# Minibinder variants against 4-carboxymuconolactone decarboxylase

The target is 4-carboxymuconolactone decarboxylase from the Terrabacteria group.

Target sequence: MTDRYARGSRQLAELGGSVVHDALDTFHDVAPDLKRLIVEFAYGDMYTRPALSPEQRQLATIATLTAIGGCEPQLEIHVELGLNVGLAPGEIVETVMHAASYVGFPRVLNAMGVVRKVFAERGVLPGVGGAVGGAGVVAGPGVVPGPRAGVG

Starting binder sequence: GEEEVKEAARGLRFGGNEKLEDAKERLKSGELSGEEYLAALDSLQAEFDASAREFAASVLRSSGSTQASEELLARLRAFFASRKQSYINLGARQ

Predicted complex (target, then binder):
Amino acid sequence: MTDRYARGSRQLAELGGSVVHDALDTFHDVAPDLKRLIVEFAYGDMYTRPALSPEQRQLATIATLTAIGGCEPQLEIHVELGLNVGLAPGEIVETVMHAASYVGFPRVLNAMGVVRKVFAERGVLPGVGGAVGGAGVVAGPGVVPGPRAGVG
Amino acid sequence: GEEEVKEAARGLRFGGNEKLEDAKERLKSGELSGEEYLAALDSLQAEFDASAREFAASVLRSSGSTQASEELLARLRAFFASRKQSYINLGARQ
């Protein structure tokens, strides 16, 4: 275990990110170094840089994964980490909404489906206030992704 | 000021996250039974609530604002309750 790995693992613990370890462990049989590289580089080297707060880094990550598209499993993890570092549900929604001017509605719709799924699981859907952890509201068209629903 | 309050609140949230992660690892390792794990989560919530109340009281003393103190306390308690629920769900999945 390297010093960078220990630092990355401590950073993940502060982010409530055991889900990252769990997700990456599934690839151990085919790519044993992949988890180590991600933990060391993303969480040990990048997340520890002082110019951005952990909250700002999650917003940047959520926006980037929304823009790339096709990263829904990773986006799900980072929406969870965003909540874990204390982002308000509304801040996460607005980050995805903001991307629409740059990446168009298909990527926003796909990302918002992930956001809604995580919010429902965490009990933070904004039906009567968002921050109180209440039960979810009736899902709108853009937040209930069917089997790979397309745009419109 | 506000920046110091935000930084201190982040410290409380990260400390809470670390303790919940540790409890999860102790469950996975077999150090805690399912019942002991759920009791540990309750104990961690009580500890977090006490720390959050103490922090909110210090904000009240320094700012004079009852509203700021109450809003801060409510947000911190809601944060930890949400985090705890995720860890309860993980224990049930065991």
């Amino acid at each position: 275990m390297t010093d960078r790995y220990a630092r990355g693992s401590r950073q993940l613990a502060e982010l409530g990110g055991s889900v990252v370890h769990d997700a990456l462990d599934t690839f151990h049989d085919v790519a044993p170094d992949l988890k180590r590289l991600i933990v060391e580089f993303a969480y040990g080297d990048m997340y520890t840089r002082p110019a951005l707060s952990p909250e700002q880094r999650q917003l940047a990550t959520i926006a980037t994964l929304t823009a790339i598209g096709g990263c829904e499993p990773q986006l799900e993890i980072h929406v969870e980490l965003g909540l874990n570092v204390g982002l308000a549900p509304g801040e996460i929604v607005e980050t995805v909404m903001h991307a629409a001017s740059y990446v168009g509605f298909p990527r926003v719709l796909n990302a918002m489906g992930v956001v809604r799924k995580v919010f429902a699981e965490r009990g933070v859907l904004p039906g009567v206030g968002g921050a109180v952890g209440g039960a979810g509201v009736v899902a709108g068209p853009g937040v209930v992704p069917g089997p790979r629903a397309g745009v419109g | 000021g506000e920046e110091e309050v935000k930084e201190a609140a982040r410290g409380l949230r990260f400390g809470g996250n670390e303790k919940l992660e540790d409890a999860k690892e102790r469950l996975k390792s077999g150090e805690l039974s399912g019942e002991e794990y759920l009791a540990a989560l309750d104990s961690l919530q009580a500890e977090f609530d006490a720390s959050a109340r103490e922090f909110a009281a210090s904000v009240l003393r320094s700012s004079g604002s009852t509203q700021a103190s109450e809003e801060l306390l409510a947000r911190l308690r809601a944060f930890f309750a949400s985090r705890k629920q995720s860890y309860i769900n993980l224990g049930a999945r065991q």

All structures and binding effects here are model predictions, and experiments might show otherwise.

## 1. S82D+R83Q

On binder helix 3, S82 grazes target R122 and V124, while R83 lies against target N84 and hydrogen-bonds to it. Introducing S82D+R83Q sharply decreases predicted affinity, and the starting binder remains the parent. The variant has no reliable placement on the target. Both mutations should suit the positive charge of nearby target R122, so the N84 contact may matter more than charge matching.

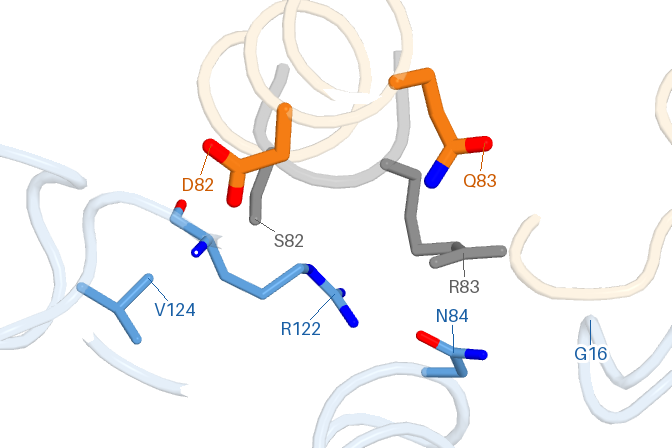
S82D+R83Q overlaid on the parent's pose near target N84, R122 and V124, with old side chains gray, new ones orange and target residues blue. These views use one predicted model apiece and draw its polar contacts as dashes; the text goes by what most predictions agree on, which may be fewer bonds.

## 2. R10E+R13P+N17Y

On binder helix 1, R10 and R13 form salt bridges with target E55, and N17 hydrogen-bonds to the backbone of target E14 and N84. After R10E+R13P+N17Y, the binder is expected to show a large loss in affinity. No dependable complex emerges. Each mutation is suspect: glutamate could repel target E55, proline disrupts helices, and tyrosine may not fit against the target backbone.

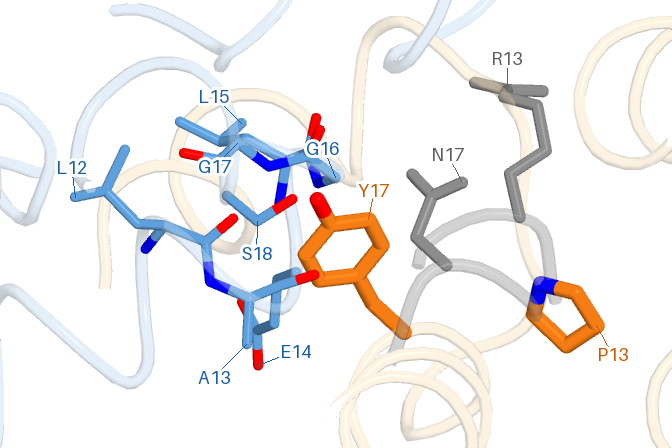
R13P+N17Y overlaid on the parent's pose near target E14, L15 and G16.

## 3. R13Y+R83E

Binder R13 pairs with target E55 and hydrogen-bonds to the V85 backbone, while binder R83 engages target N84. Of the parent and the R13Y+R83E variant, the better predicted binder is the parent, by far. The new contacts are uncertain. Removing both arginines probably loosens helices 1 and 3 from the target at once.

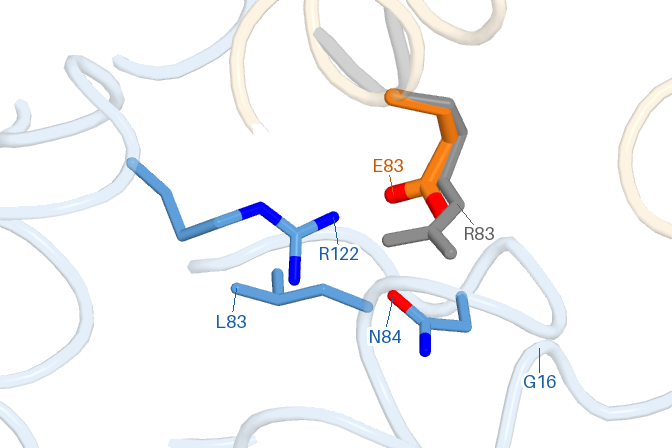
R83E overlaid on the parent's pose near target N84 and R122.

## 4. F14V+E18W+S86D

Binder F14 rests on target E14, P54 and V85, binder E18 on target A13 and E14, and binder S86 hydrogen-bonds to target R122. Judged against the parent, F14V+E18W+S86D confers greatly diminished predicted binding. The bound arrangement is unresolved. Tryptophan may be too bulky beside target A13, though its effect cannot be separated from the others.

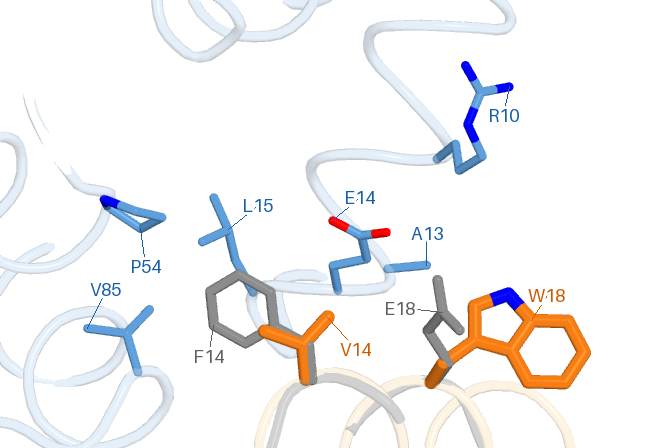
F14V+E18W overlaid on the parent's pose near target A13, E14, P54 and V85.

## 5. D22E+L90Q

Neither binder D22, on helix 1, nor binder L90, on helix 3, touches the target consistently. With D22E+L90Q, predicted binding improves, and this design becomes the parent.

Binder E22 still makes no lasting contact, Q90 brushes target S18, and binder S82 gains a hydrogen bond to target R122. Glutamine may suit this polar edge better than leucine, but these small changes explain the gain only weakly, and neither mutation is tested alone.

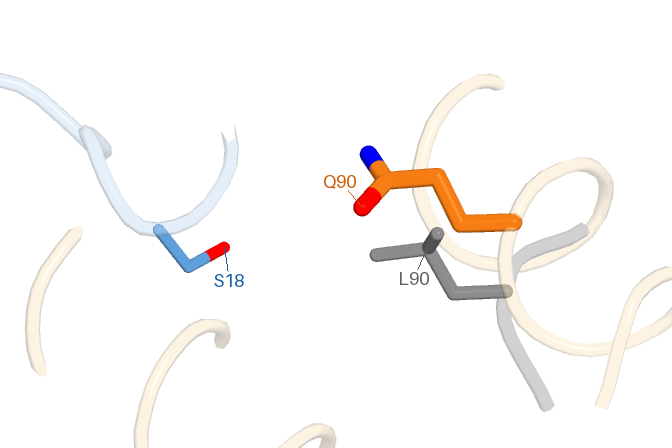
L90Q beside target S18.

## 6. E18W+K24T+S82Y

Binder E18 sits against target A13 and E14, and binder S82 hydrogen-bonds to target R122. Binder K24 has a hydrogen bond to target S18 and a salt bridge with target D22. Introducing E18W+K24T+S82Y greatly decreases predicted affinity, leaving no trustworthy pose. Threonine is probably too short to reach the lysine's partners, and the two aromatic rings may crowd the interface.

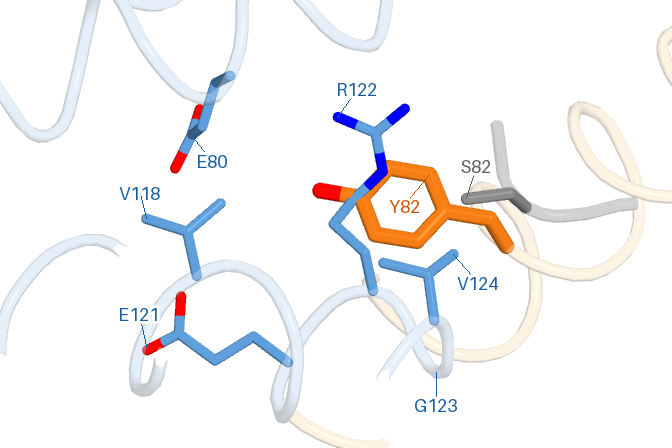
S82Y overlaid on the parent's pose near target E121, R122 and V124.

## 7. F14H+E21K+F79H

Binder F14 contacts target E14, P54 and V85, and binder F79 covers target N84 and G86. Binder E21 hydrogen-bonds to the side chain and backbone of target S18. After F14H+E21K+F79H, computed affinity falls far below the parent's. The binder cannot be placed with confidence. Histidine may pack less well at position 79, and lysine may be too long for position 21.

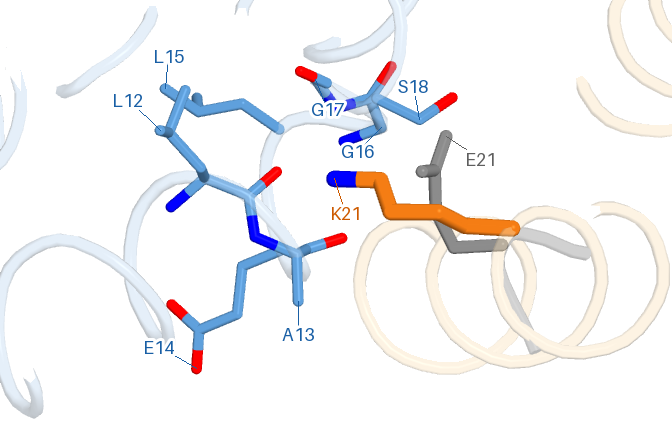
E21K overlaid on the parent's pose near target A13, G16 and S18.

## 8. R13S+N17Q+S82Q

Binder R13 bonds to target E55 and V85, N17 to the target backbone at E14 and N84, and S82 to target R122. Between the parent and R13S+N17Q+S82Q, the predictions strongly prefer the parent. No clear interface is modelled. Serine cannot replace the salt bridge, and glutamine's extra methylene may push the amide at position 17 out of register.

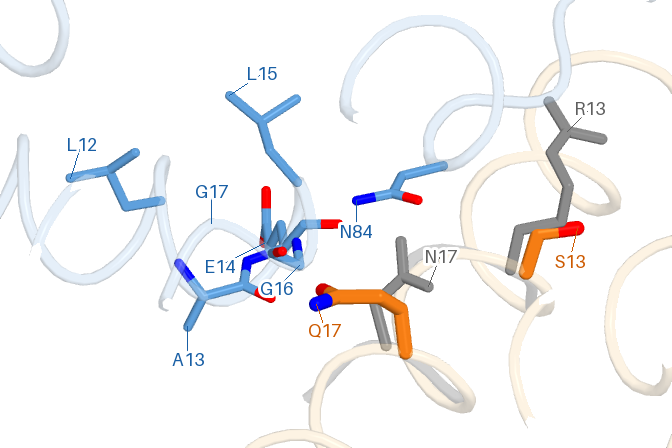
R13S+N17Q overlaid on the parent's pose near target E14, G16 and N84.

## 9. K24Y+R83Q

Binder K24 links to target S18 and D22, and binder R83 hydrogen-bonds to target N84. Judged against the parent, K24Y+R83Q confers much weaker predicted binding. The new side chains have no reliably assigned partners. R83Q is shared with design 1, which casts suspicion on the loss of that arginine without isolating it.

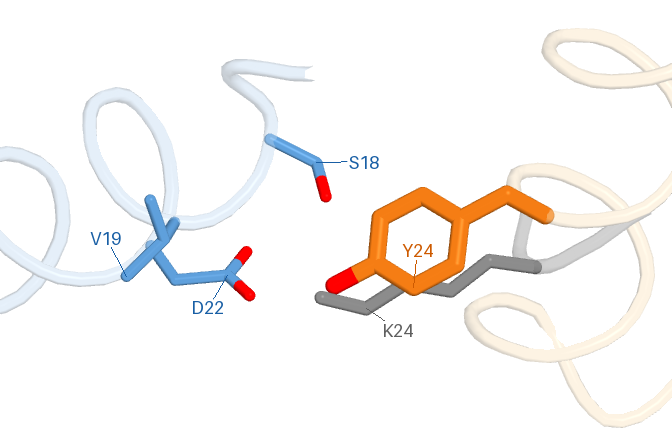
K24Y overlaid on the parent's pose near target S18, V19 and D22.

## 10. F14K+N17Q

Binder F14 lies against target E14, P54 and V85, and one turn along, N17 hydrogen-bonds to the target backbone. With F14K+N17Q, predicted binding deteriorates steeply, and no convincing complex forms. N17Q recurs from design 8, consistent with backbone hydrogen bonds that need an amide at just the right reach. Lysine may also be poorly accommodated near nonpolar target P54 and V85.

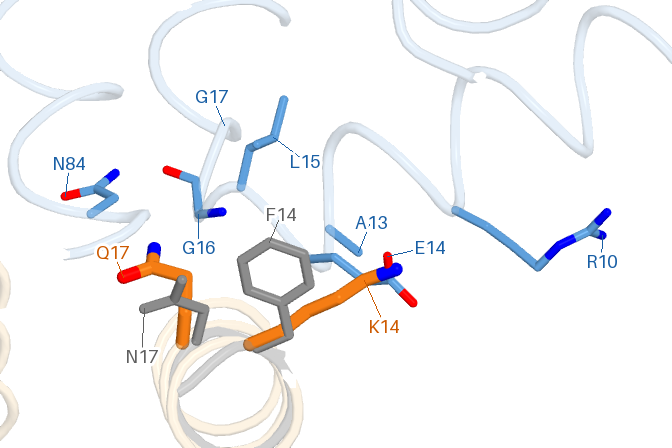
F14K+N17Q overlaid on the parent's pose near target E14, G16 and N84.

## 11. E21M+S86Y

Binder E21 touches target G16 and hydrogen-bonds to target S18, while binder S86 rests against target R122. Introducing E21M+S86Y markedly decreases predicted affinity. The modelled geometry is too uncertain to read contacts from. Methionine may be a poor match for the polar surface around target S18, and tyrosine may need more room than position 86 offers.

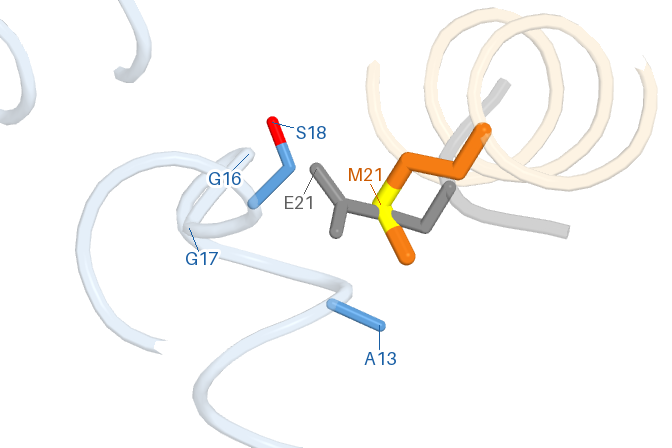
E21M near target A13, G16 and S18.

## 12. K24R+N89V

Binder K24 interacts with target S18 and D22, and N89, on binder helix 3, hydrogen-bonds to the backbone of target E121. After K24R+N89V, the binder is expected to lose much of the parent's affinity. Its position on the target is undetermined. Arginine keeps the charge but changes the shape, while valine lacks a hydrogen-bonding side chain. Which matters is unclear.

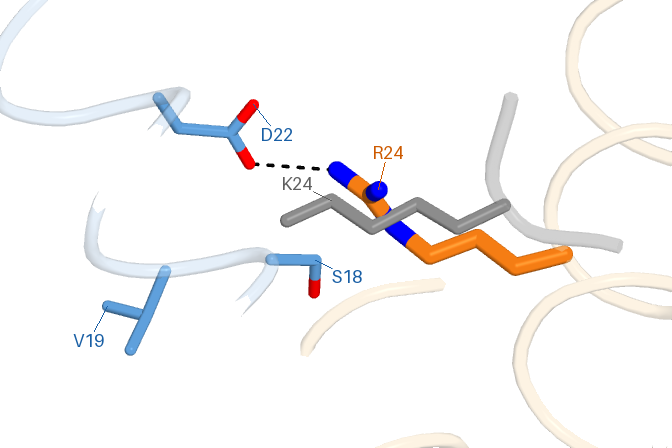
K24R near target S18, V19 and D22.

## 13. R10M+S82D

Binder R10 leans on target P54 and pairs with target E55, while binder S82 hydrogen-bonds to target R122. Of the parent and R10M+S82D, the parent is much the better predicted binder. The variant yields no credible pose. Losing the salt bridge is a plausible cause, but S82D also appears in design 1 and may contribute.

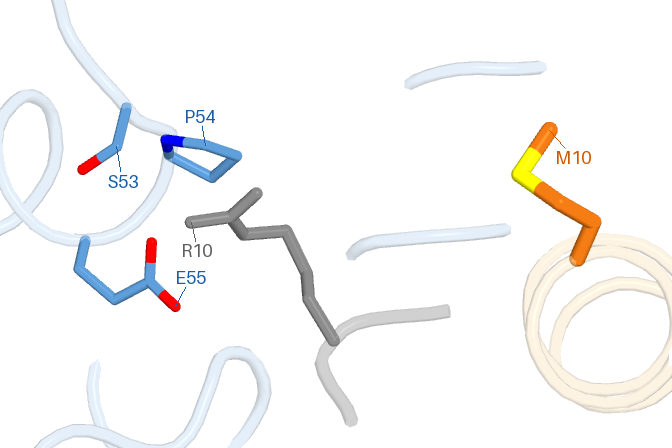
R10M overlaid on the parent's pose near target S53, P54 and E55.

## 14. E18A+A46R

Binder E18 touches target A13 and E14, bringing two negative charges close together. A46, on binder helix 2, has no regular target contact. Judged against the parent, E18A+A46R confers essentially no change in predicted binding and is not carried forward.

Binder A18 keeps both neighbors and adds a backbone-to-backbone hydrogen bond with target A13, while R46 stays out of the interface. Binder R10 gains packing with target E55, but R13 loses its contact with target G86, and S82 and S86 lose theirs with target R122. The glutamate at position 18 appears dispensable.

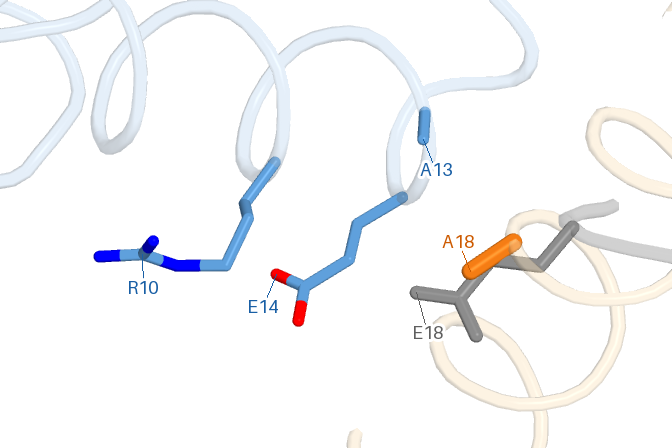
E18A near target R10, A13 and E14.

## 15. E21Q+Y87N

Binder E21 hydrogen-bonds to target S18, and Y87, on binder helix 3, only skims target G16. With E21Q+Y87N, predicted binding deteriorates severely. There is no secure interface to explain why. Glutamine may hold target S18 less well than glutamate, or asparagine, a weak helix former, may unsettle helix 3.

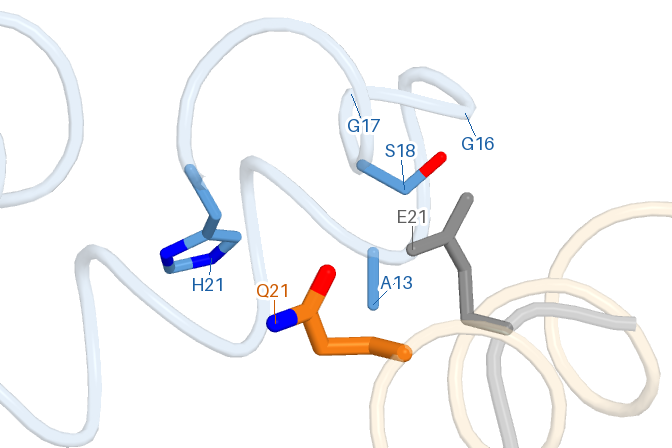
E21Q near target G16, S18 and H21.

## 16. E18V+K24Y

Binder E18 lies by target A13 and the like-charged E14, while binder K24 hydrogen-bonds to target S18 and forms a salt bridge with target D22. Introducing E18V+K24Y increases predicted affinity, and this design becomes the parent.

Binder V18 keeps the packing with target A13 and E14, presumably without the charge repulsion. Binder Y24 lies against target S18 and hydrogen-bonds to target D22, so a salt bridge is not required here. Elsewhere, binder R10 gains packing with target E55, while S82, S86 and N89 give up contacts with target R122 and E121. Neither mutation can take sole credit, but the tolerance of K24Y here points further toward R83Q as the liability in design 9.

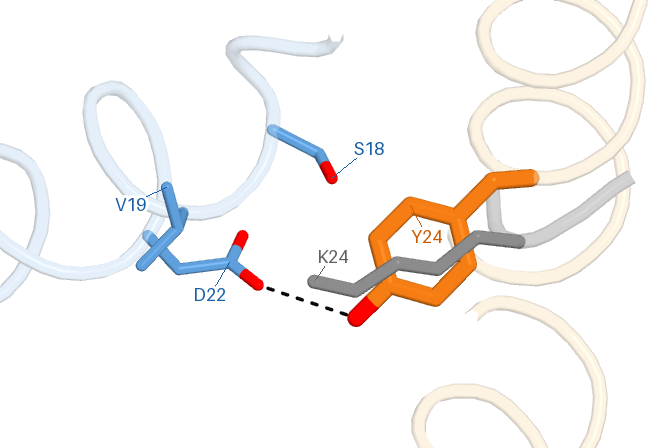
K24Y near target S18, V19 and D22.

## 17. N17R+Y87S

Binder N17 nestles against target E14 and G16 and hydrogen-bonds to the backbone of target E14 and N84. Binder Y87 lightly touches target G16 and S18. After N17R+Y87S, the binder shows a large computed loss in affinity, with no well-defined pose. Arginine is probably too large for the site. Every design that replaces N17 fares badly, though each carries other mutations too.

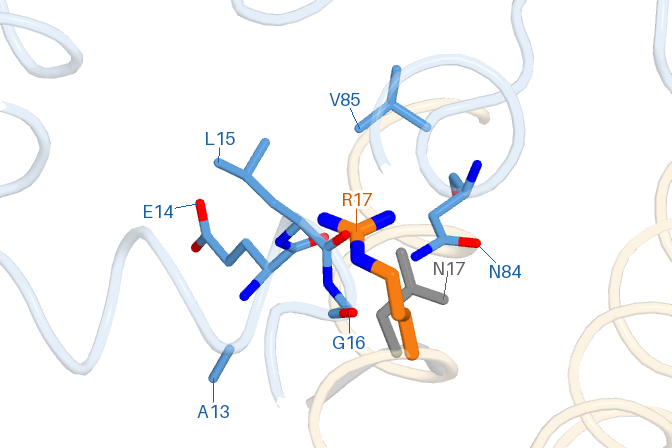
N17R overlaid on the parent's pose near target E14, G16 and N84.

## 18. F14Q+E21N+Y87M

Binder F14 contacts target E14, P54 and V85. Binder E21 lies against target A13, G16 and S18, hydrogen-bonding to the last, and binder Y87 grazes target G16 and S18. Of the parent and the F14Q+E21N+Y87M variant, the better predicted binder is the variant, by a wide margin, and all three mutations are kept.

Binder Q14 retains only target E14, N21 retains only target A13, and M87 just reaches target S18. Elsewhere, binder R10 gains packing with target P54, and S82 and S86 recover their contacts with target R122. The mutated residues touch less than before, so their contacts do not explain the gain. They may let the helices seat better as a whole. Evidently neither the ring at position 14 nor the hydrogen bonds from position 21 are essential in this combination.

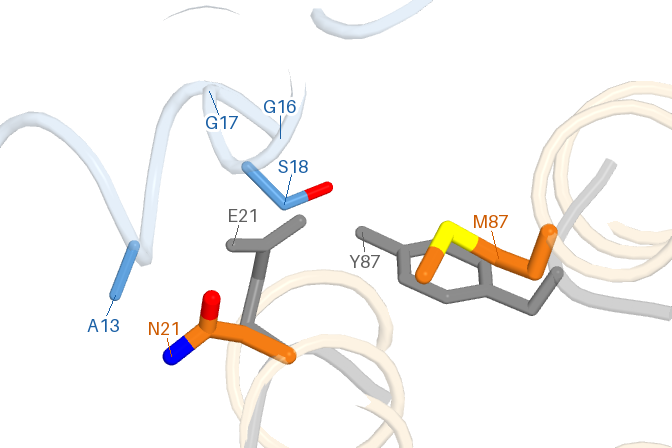
E21N+Y87M near target A13, G16 and S18.

## The best design and what the target wants

Design 18 is the best overall and is predicted to bind far better than the start. It carries F14Q+E18V+E21N+D22E+K24Y+Y87M+L90Q.

Final binder sequence: GEEEVKEAARGLRQGGNVKLNEAYERLKSGELSGEEYLAALDSLQAEFDASAREFAASVLRSSGSTQASEELLARLRAFFASRKQSMINQGARQ

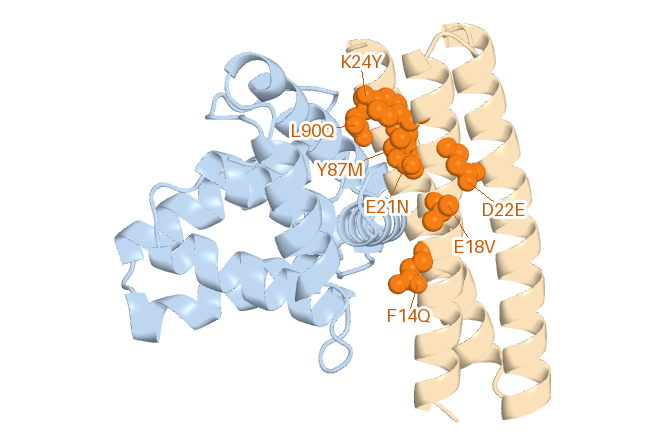
The whole final complex, with the target pale blue, the binder pale orange and side chains that differ from the start as orange spheres.

On binder helix 1, the predictions favor arginines at 10 and 13 to pair with target E55, and asparagine at 17 to hydrogen-bond to the backbone of target E14 and N84. A small nonpolar residue suits position 18, beside target A13 and E14. Farther along, binder Y24 and K28 meet target D22 with a hydrogen bond and a salt bridge, respectively. Glutamine at 14 and asparagine at 21 are favored as a set with methionine at 87.

On binder helix 3, the predictions favor phenylalanine at 79 and arginine at 83 against target N84, with small serines at 82 and 86 beside target R122. Glutamine suits position 90, where in the final complex it hydrogen-bonds to target S18 and D22 and touches target V19.

The predictions disfavor designs that replace binder N17 or the interface arginines, put large aromatic rings at 18, 82 or 86, or add acids at 82, 83 or 86, despite the nearby positive charge of target R122. Because every design changes several residues, these preferences are inferred from combinations.